The starting design is an 81-residue minibinder that lays two helices against a HepT-like domain-containing protein from Methylobacterium. All structures and effects on binding described here are computed, not measured.

Target sequence: MISSSHPAFAKLGPKLERAQRELDNLDRFLAQYDVFPPETINVWGRMTATAAAIHNVYNGIEDVLLSLAKDIDGSVPTGETSHQDLLDQMRAALVGLRPALLDDALYAALTELKGFRHRVRHRYGFDLDPTKTDESLARMRTTFPAIVEAVRHLERTVNAPDDGFA

Starting binder sequence: SDPENQRIIAQIKEQIIELMAKAKSIFDTLREAVEAMEEAAAAGDEEAYKEAKAKADELFDALLQTFSDIAPLLQQLHDHQ

Co-folded model of the target and the binder:
């Protein structure tokens, strides 16, 4: 059986793989933390590497959402509130185009991660709260796989014939 | 493992150490830029603030790029260990 694929999804795999590599590389960095000389890796290095990984993974997720907004929705939010507007857009079902990408749980998680990224971007990593940073990392480790699954589910829905889902 | 594999591992570790030292230097310079932002804000010097913020933004992006440059070296190190 040959099914047609919406071209919007063909370019998302590499974006998701890049984001996954950021988490994998952080895991390797944290696992090897004690094998490097202290002057190379110190207390700030662990916190900064974690914040950088969360920042990069969130940007990767946002790149996926922007690609979908452009290629499926035909409308990409702009301006000062564009980051939140993008999440709001992906939470909405668009009649005739696609169901909602983000359920309530994913929307809430991404909103929290956006806030963390904003703090990193405006405080440049200084005065990071270790507890909040660890919470954000744990949130990202749960959220990113759920985003991958949400995108795959969206692809199946958009590409399905009338009763392609059972 | 064999002596060539051990040389490759040592080379990769040296490259990671170099990039971490670069990251530390960028971080220290970034701290100075943030301090300049705070001083400009306290003085009400809008132009000095904008200059310091542009510098801080540039340094932060360089810091993130430096961590991204470490990533493939960590993968290579894993593959040889």
């Amino acid at each position: 059986m040959i099914s047609s694929s919406h071209p919007a999804f063909a370019k998302l795999g590499p974006k998701l793989e890049r984001a996954q590599r950021e988490l994998d590389n952080l895991d390797r960095f944290l696992a090897q933390y004690d094998v490097f000389p202290p002057e190379t890796i110190n207390v700030w290095g662990r916190m900064t590497a974690t914040a950088a990984a969360i920042h990069n993974v969130y940007n990767g997720i946002e790149d996926v959402l922007l690609s979908l907004a452009k290629d499926i929705d035909g409308s990409v939010p702009t301006g000062e509130t564009s980051h939140q507007d993008l999440l709001d857009q992906m939470r909405a079902a668009l009649v005739g185009l696609r169901p909602a990408l983000l359920d309530d749980a994913l929307y809430a998680a991404l909103t929290e991660l956006k806030g963390f990224r904003h703090r990193v971007r405006h405080r440049y990593g200084f005065d990071l709260d270790p507890t909040k940073t660890d919470e954000s990392l744990a949130r990202m480790r749960t959220t990113f796989p759920a985003i991958v699954e949400a995108v795959r589910h969206l692809e199946r829905t958009v590409n399905a014939p009338d009763d392609g889902f059972a | 493992s064999d002596p060539e594999n051990q040389r490759i591992i040592a080379q990769i570790k040296e490259q990671i150490i170099e990039l971490m030292a670069k990251a530390k230097s960028i971080f220290d310079t970034l701290r100075e830029a943030v301090e300049a932002m705070e001083e400009a804000a306290a003085a009400g010097d809008e132009e000095a603030y904008k200059e310091a913020k542009a510098k801080a933004d540039e340094l932060f992006d360089a810091l993130l790029q430096t961590f991204s440059d470490i990533a493939p070296l960590l993968q290579q190190l894993h593959d040889h260990q």

On the binder's first helix, I16, I17 and M20 cover the target loop bearing F36, T40 and I41, while F27, L30, R31 and V34 lie across the target's aromatic W44, Y124 and F126. The second helix runs back from target Y124, placing binder L63, L64 and F67 over the small target residues T48, A49 and A52, and binder L74 against target R28 and F29. Each variant is made from, and compared with, the best design so far, called the baseline.

Predicted affinity after K24H/K53F stands below that of the baseline. Beforehand, binder K24 rests on target W44 and binder K53 hydrogen-bonds to target Y124. Phenylalanine cannot supply that bond, but the variant has no reliably modelled placement, so the cause remains uncertain.

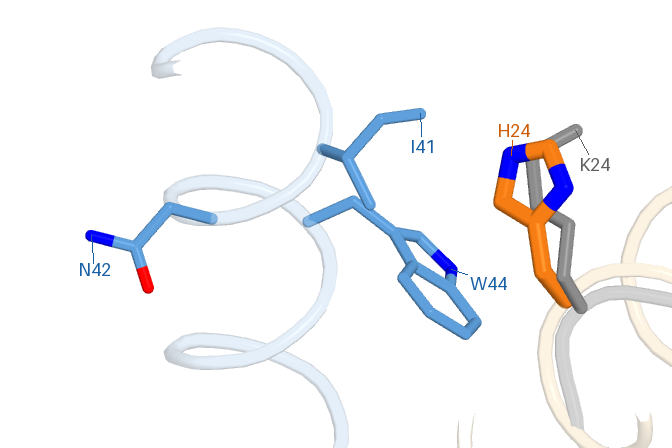
The K24H change, with the old side chain in gray, the new one in orange, and target I41, N42 and W44 in blue. Here and below, any dashes link polar atoms that lie close in one sampled model; some don't hold up in repeat predictions, and the text doesn't count them.

The computed consequence of V34E/L77Q is weakened binding. Binder V34 sits against target Y124 and F126, whereas binder L77 only grazes target Q32. A carboxylate is plausibly unwelcome between those rings, although the variant cannot be positioned with confidence and the two changes are not separated.

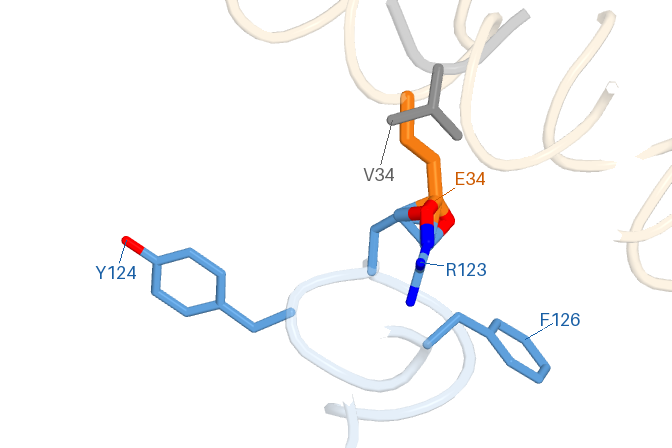
The V34E change beside target R123, Y124 and F126.

For the R31Y/L74K variant, the predicted affinity declines. In the baseline, binder R31 lies against target F126, and binder L74 against target R28 and F29. Lysine would bring a positive charge close to that target arginine, which may be unfavorable, but there is no dependable model of this complex to show which change matters.

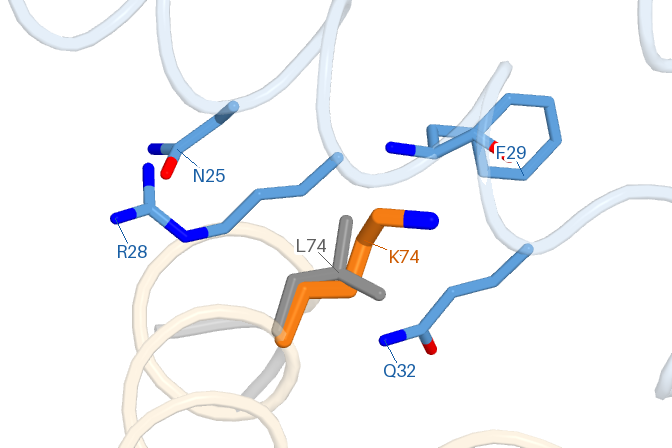
The L74K change, with the variant overlaid on the earlier design's pose, near target N25, R28, F29 and Q32.

Given F27R/H78D, the variant is expected to surpass the baseline by a wide margin in binding the target. Binder H78 scarcely reaches target R28, whereas D78 settles against it and forms a salt bridge. Binder R27 keeps the phenylalanine's contacts with target W44 and F126, and its guanidinium group could add cation–π attraction to those rings. Either change may drive the gain. Binder F60 and F67 also reach target G125 and G45, respectively, while the hydrogen bond from binder K53 to target Y124 disappears, suggesting that it is dispensable. Both changes are carried forward.

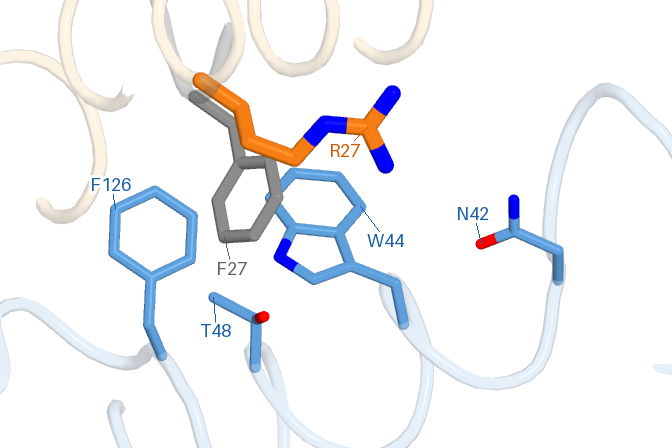
The F27R change among target N42, W44, T48 and F126.

Modelled affinity after R31I stands far below that of the baseline. Isoleucine still touches target F126, but binder V34 loses its contact with that ring. Since this change is made alone, the loss belongs to it: the long, charged arginine probably suits F126 in a way that a short, branched hydrocarbon does not.

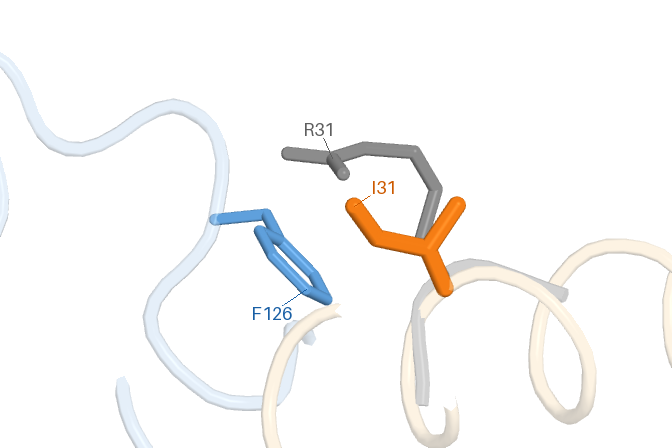
The R31I change next to target F126.

The predicted consequence of D57E/F67W is greatly weakened binding. Binder E57 retains the hydrogen bond to target Y124 and adds a salt bridge with target R121, while binder W67 meets the same target residues as the phenylalanine, including G45, T48 and A49. However, binder F60 parts from target G125, and binder L63 from target W44. The larger indole may hold the helix away from this close-fitting surface, though the longer acid could also contribute.

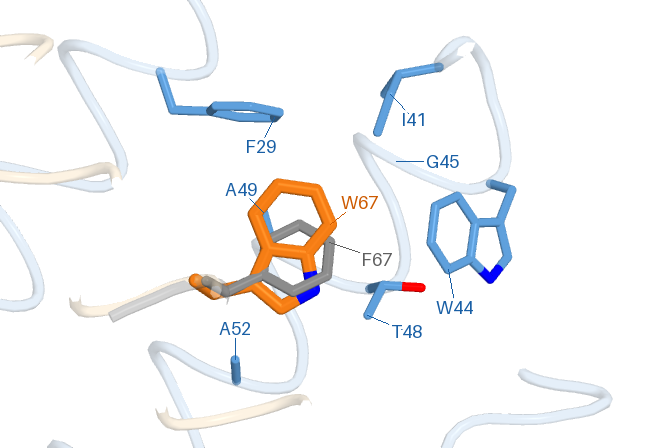
The F67W change facing target F29, W44, G45, T48 and A49.

For the M20K/R27S variant, the computed affinity declines sharply. Binder M20 nestles against target F29, T40 and I41; the lysine shifts along the loop, hydrogen-bonding to target N42 and the backbone of Y33 and F36. Binder S27 keeps target W44 but no longer reaches F126, and binder L63 and F67 lose target T48 and G45, respectively. The new polar contacts apparently fail to repay the lost packing.

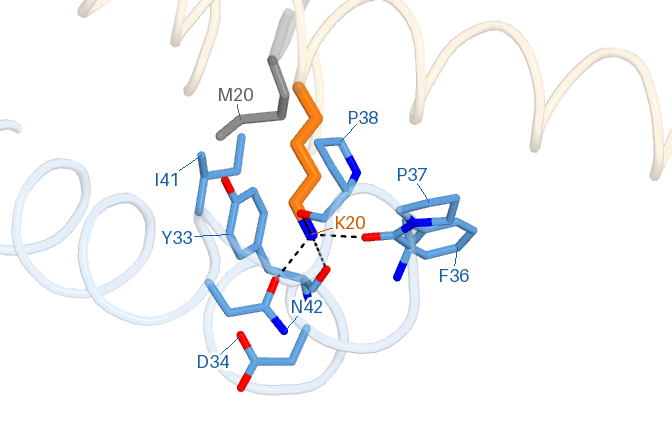
The M20K change with target Y33, F36, P37, P38, I41 and N42.

Given K24T/Q75T, the variant is expected to bind the target better than the baseline does. Binder K24 by now only brushes target E39 and W44, and T24 stays marginal to W44. Binder T75 gives up the glutamine's hydrogen bond to target R28, while binder M20 and F60 lose target I41 and G125, respectively. These contacts do not explain the improvement. Both threonines enter the baseline.

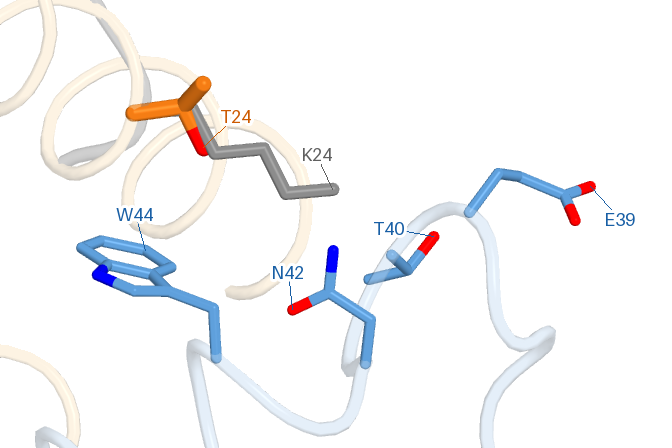
The K24T change near target E39, T40, N42 and W44.

Predicted affinity after K13R/M37L stands about level with that of the baseline. Binder R13 leans on target F36 as the lysine does, and binder L37 takes over the methionine's contact with target Y124. Each change conserves the character of its side chain, which probably explains the tolerance. Neither is retained.

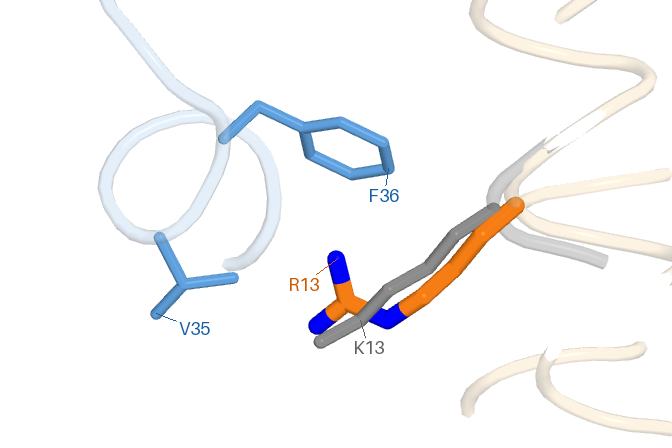
The K13R change beside target V35 and F36.

The modelled consequence of M20F/T24K is weakened binding. Binder F20 adds target F36 and I41 to the methionine's contacts with F29 and T40, and binder K24 hydrogen-bonds to the backbone of target E39. Binder T75 and D78 gain hydrogen bonds to target R28 and Q32, respectively, while binder I17 leaves target T40. The interface looks richer, so the contacts offer no clear reason for the decline.

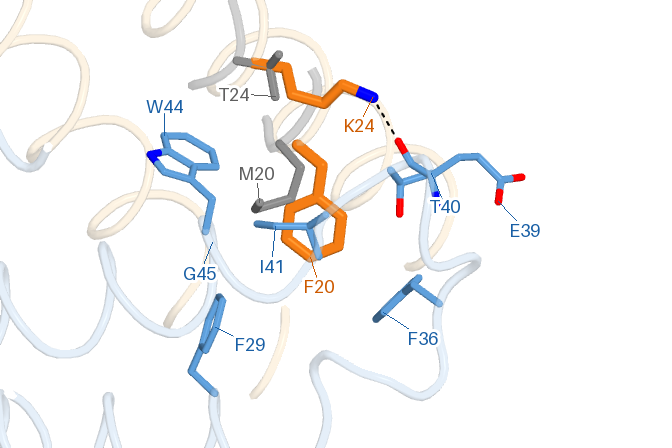
The M20F/T24K changes with target F29, F36, E39, T40, I41 and W44.

For the L74F variant, the predicted affinity improves. The binder's leucine touches target R28, F29 and Q32; phenylalanine keeps these, extends to target Y33, F36 and I41, and makes a backbone hydrogen bond to Q32. The ring appears to fill an aromatic-lined recess that leucine only partly occupies. Among the accompanying shifts, binder S68 gains a hydrogen bond to target N56, binder P72 meets target N25, and binder M20 trades target F29 for I41. L74F joins the baseline.

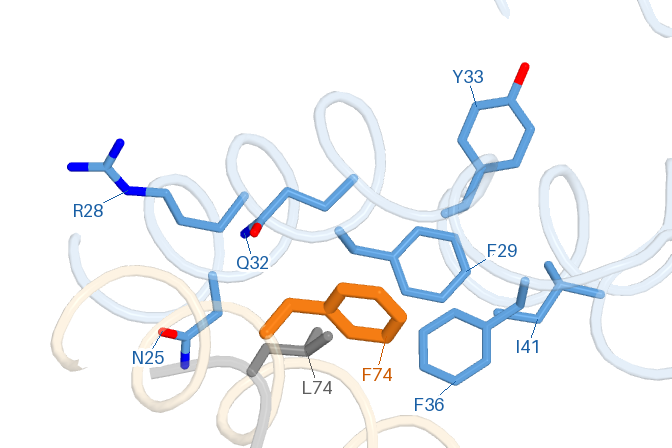
The L74F change among target R28, F29, Q32, Y33, F36 and I41.

Given I16A/S68F, the variant is expected to fall far short of the baseline in binding the target. Binder A16 still meets target F36, but offers less nonpolar surface than isoleucine. Binder F68 exchanges the serine's hydrogen bond to target N56 for contact with the acidic target E22, and binder F74 loses target Y33. Thinner cover on the loop or a bulky ring in polar surroundings could each be responsible.

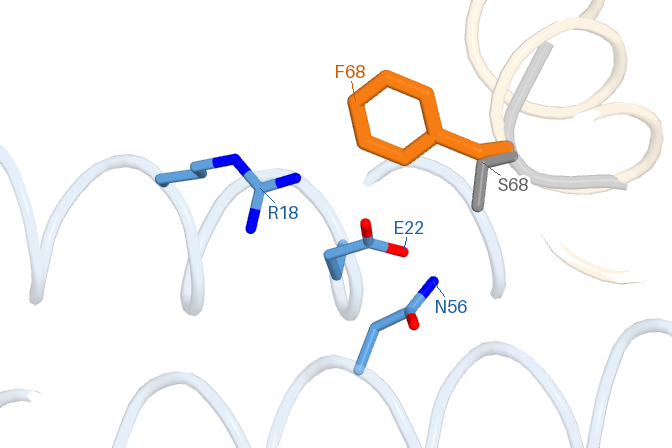
The S68F change near target R18, E22 and N56.

Computed affinity after K13I/R27Y stands far below that of the baseline. Binder I13 remains on target F36, and binder Y27 on target W44 and F126, but binder I17 loses target F36 and binder F74 loses target Y33 and I41. Together with the earlier phenylalanine and serine at binder position 27, this suggests that the site prefers both reach and positive charge, although K13I may share the blame.

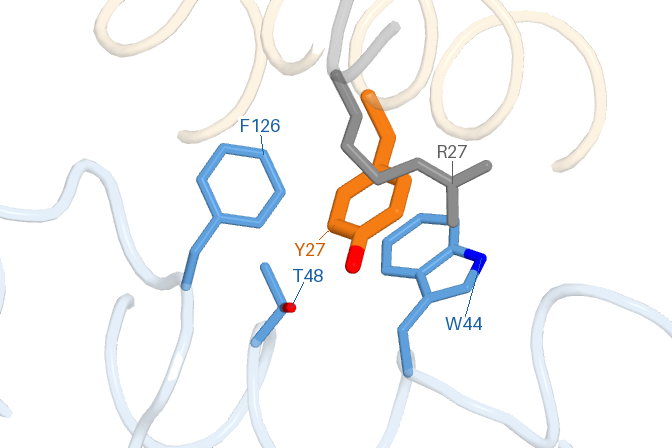
The R27Y change against target W44, T48 and F126.

The predicted consequence of M20L/T24N is weakened binding. Binder L20 touches target T40 and I41 just as methionine does, and binder N24, replacing a peripheral threonine, hydrogen-bonds to the backbone of target T40. Binder F74, however, loses target I41. Flexible, unbranched methionine may fit this loop best, but its effect is not isolated.

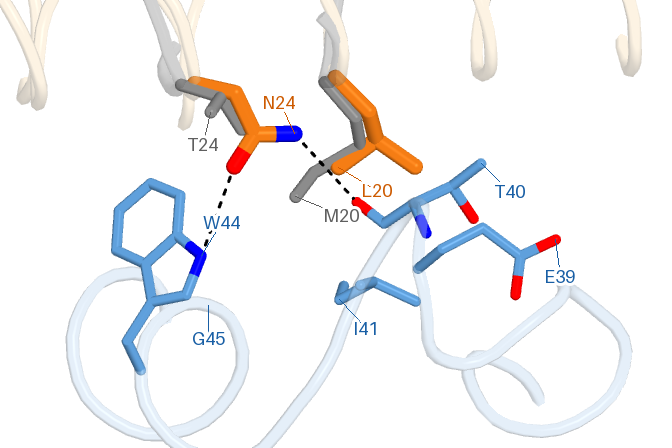
The M20L/T24N changes beside target E39, T40, I41 and W44.

For the P72E variant, the modelled affinity holds roughly steady. The binder's proline rests on target N25, which glutamate only skims, and binder S68 switches its hydrogen bond from target N56 to E22. Neither original contact therefore seems essential. The baseline keeps its proline.

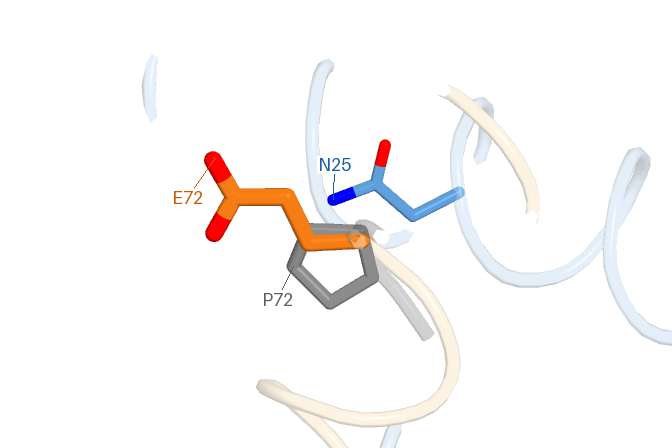
The P72E change next to target N25.

The best design overall carries K24T/F27R/L74F/Q75T/H78D. It is predicted to bind far better than the starting design, and its interface is modelled with confidence.

Final binder sequence: SDPENQRIIAQIKEQIIELMAKATSIRDTLREAVEAMEEAAAAGDEEAYKEAKAKADELFDALLQTFSDIAPLFTQLDDHQ

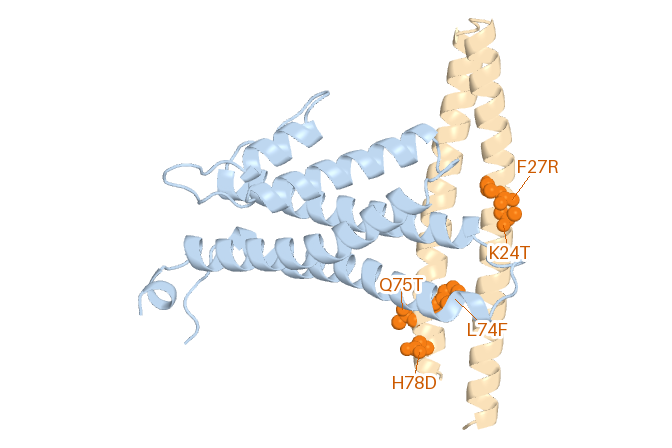
The whole final complex, with the target in pale blue, the binder in pale orange, and side chains that differ from the start as orange spheres.

The predictions favor a binder that covers the target's aromatic residues at both ends of the site. The clearest evidence, from single changes, supports phenylalanine over leucine at binder position 74, facing target F29, Y33 and F36, and arginine over isoleucine at binder position 31, facing target F126. Paired changes support binder R27 against target W44 and F126, and binder D78 opposite target R28. More tentatively, they favor keeping binder I16 and M20 on the target loop from F36 to I41, binder V34 on target Y124 and F126, and binder F67 over target G45, T48 and A49, with threonines at binder positions 24 and 75. Binder positions 13 and 37 accept conservative replacements, and 72 accepts glutamate.

With the caution that each was tested alongside another change, the predictions argue against charge at binder positions 20, 34 and 74, a short or aromatic residue at 27, and extra bulk at 67 or 68. Added hydrogen bonds and salt bridges do not by themselves signal better predicted binding, since several variants that gain them while losing packing elsewhere fare worse.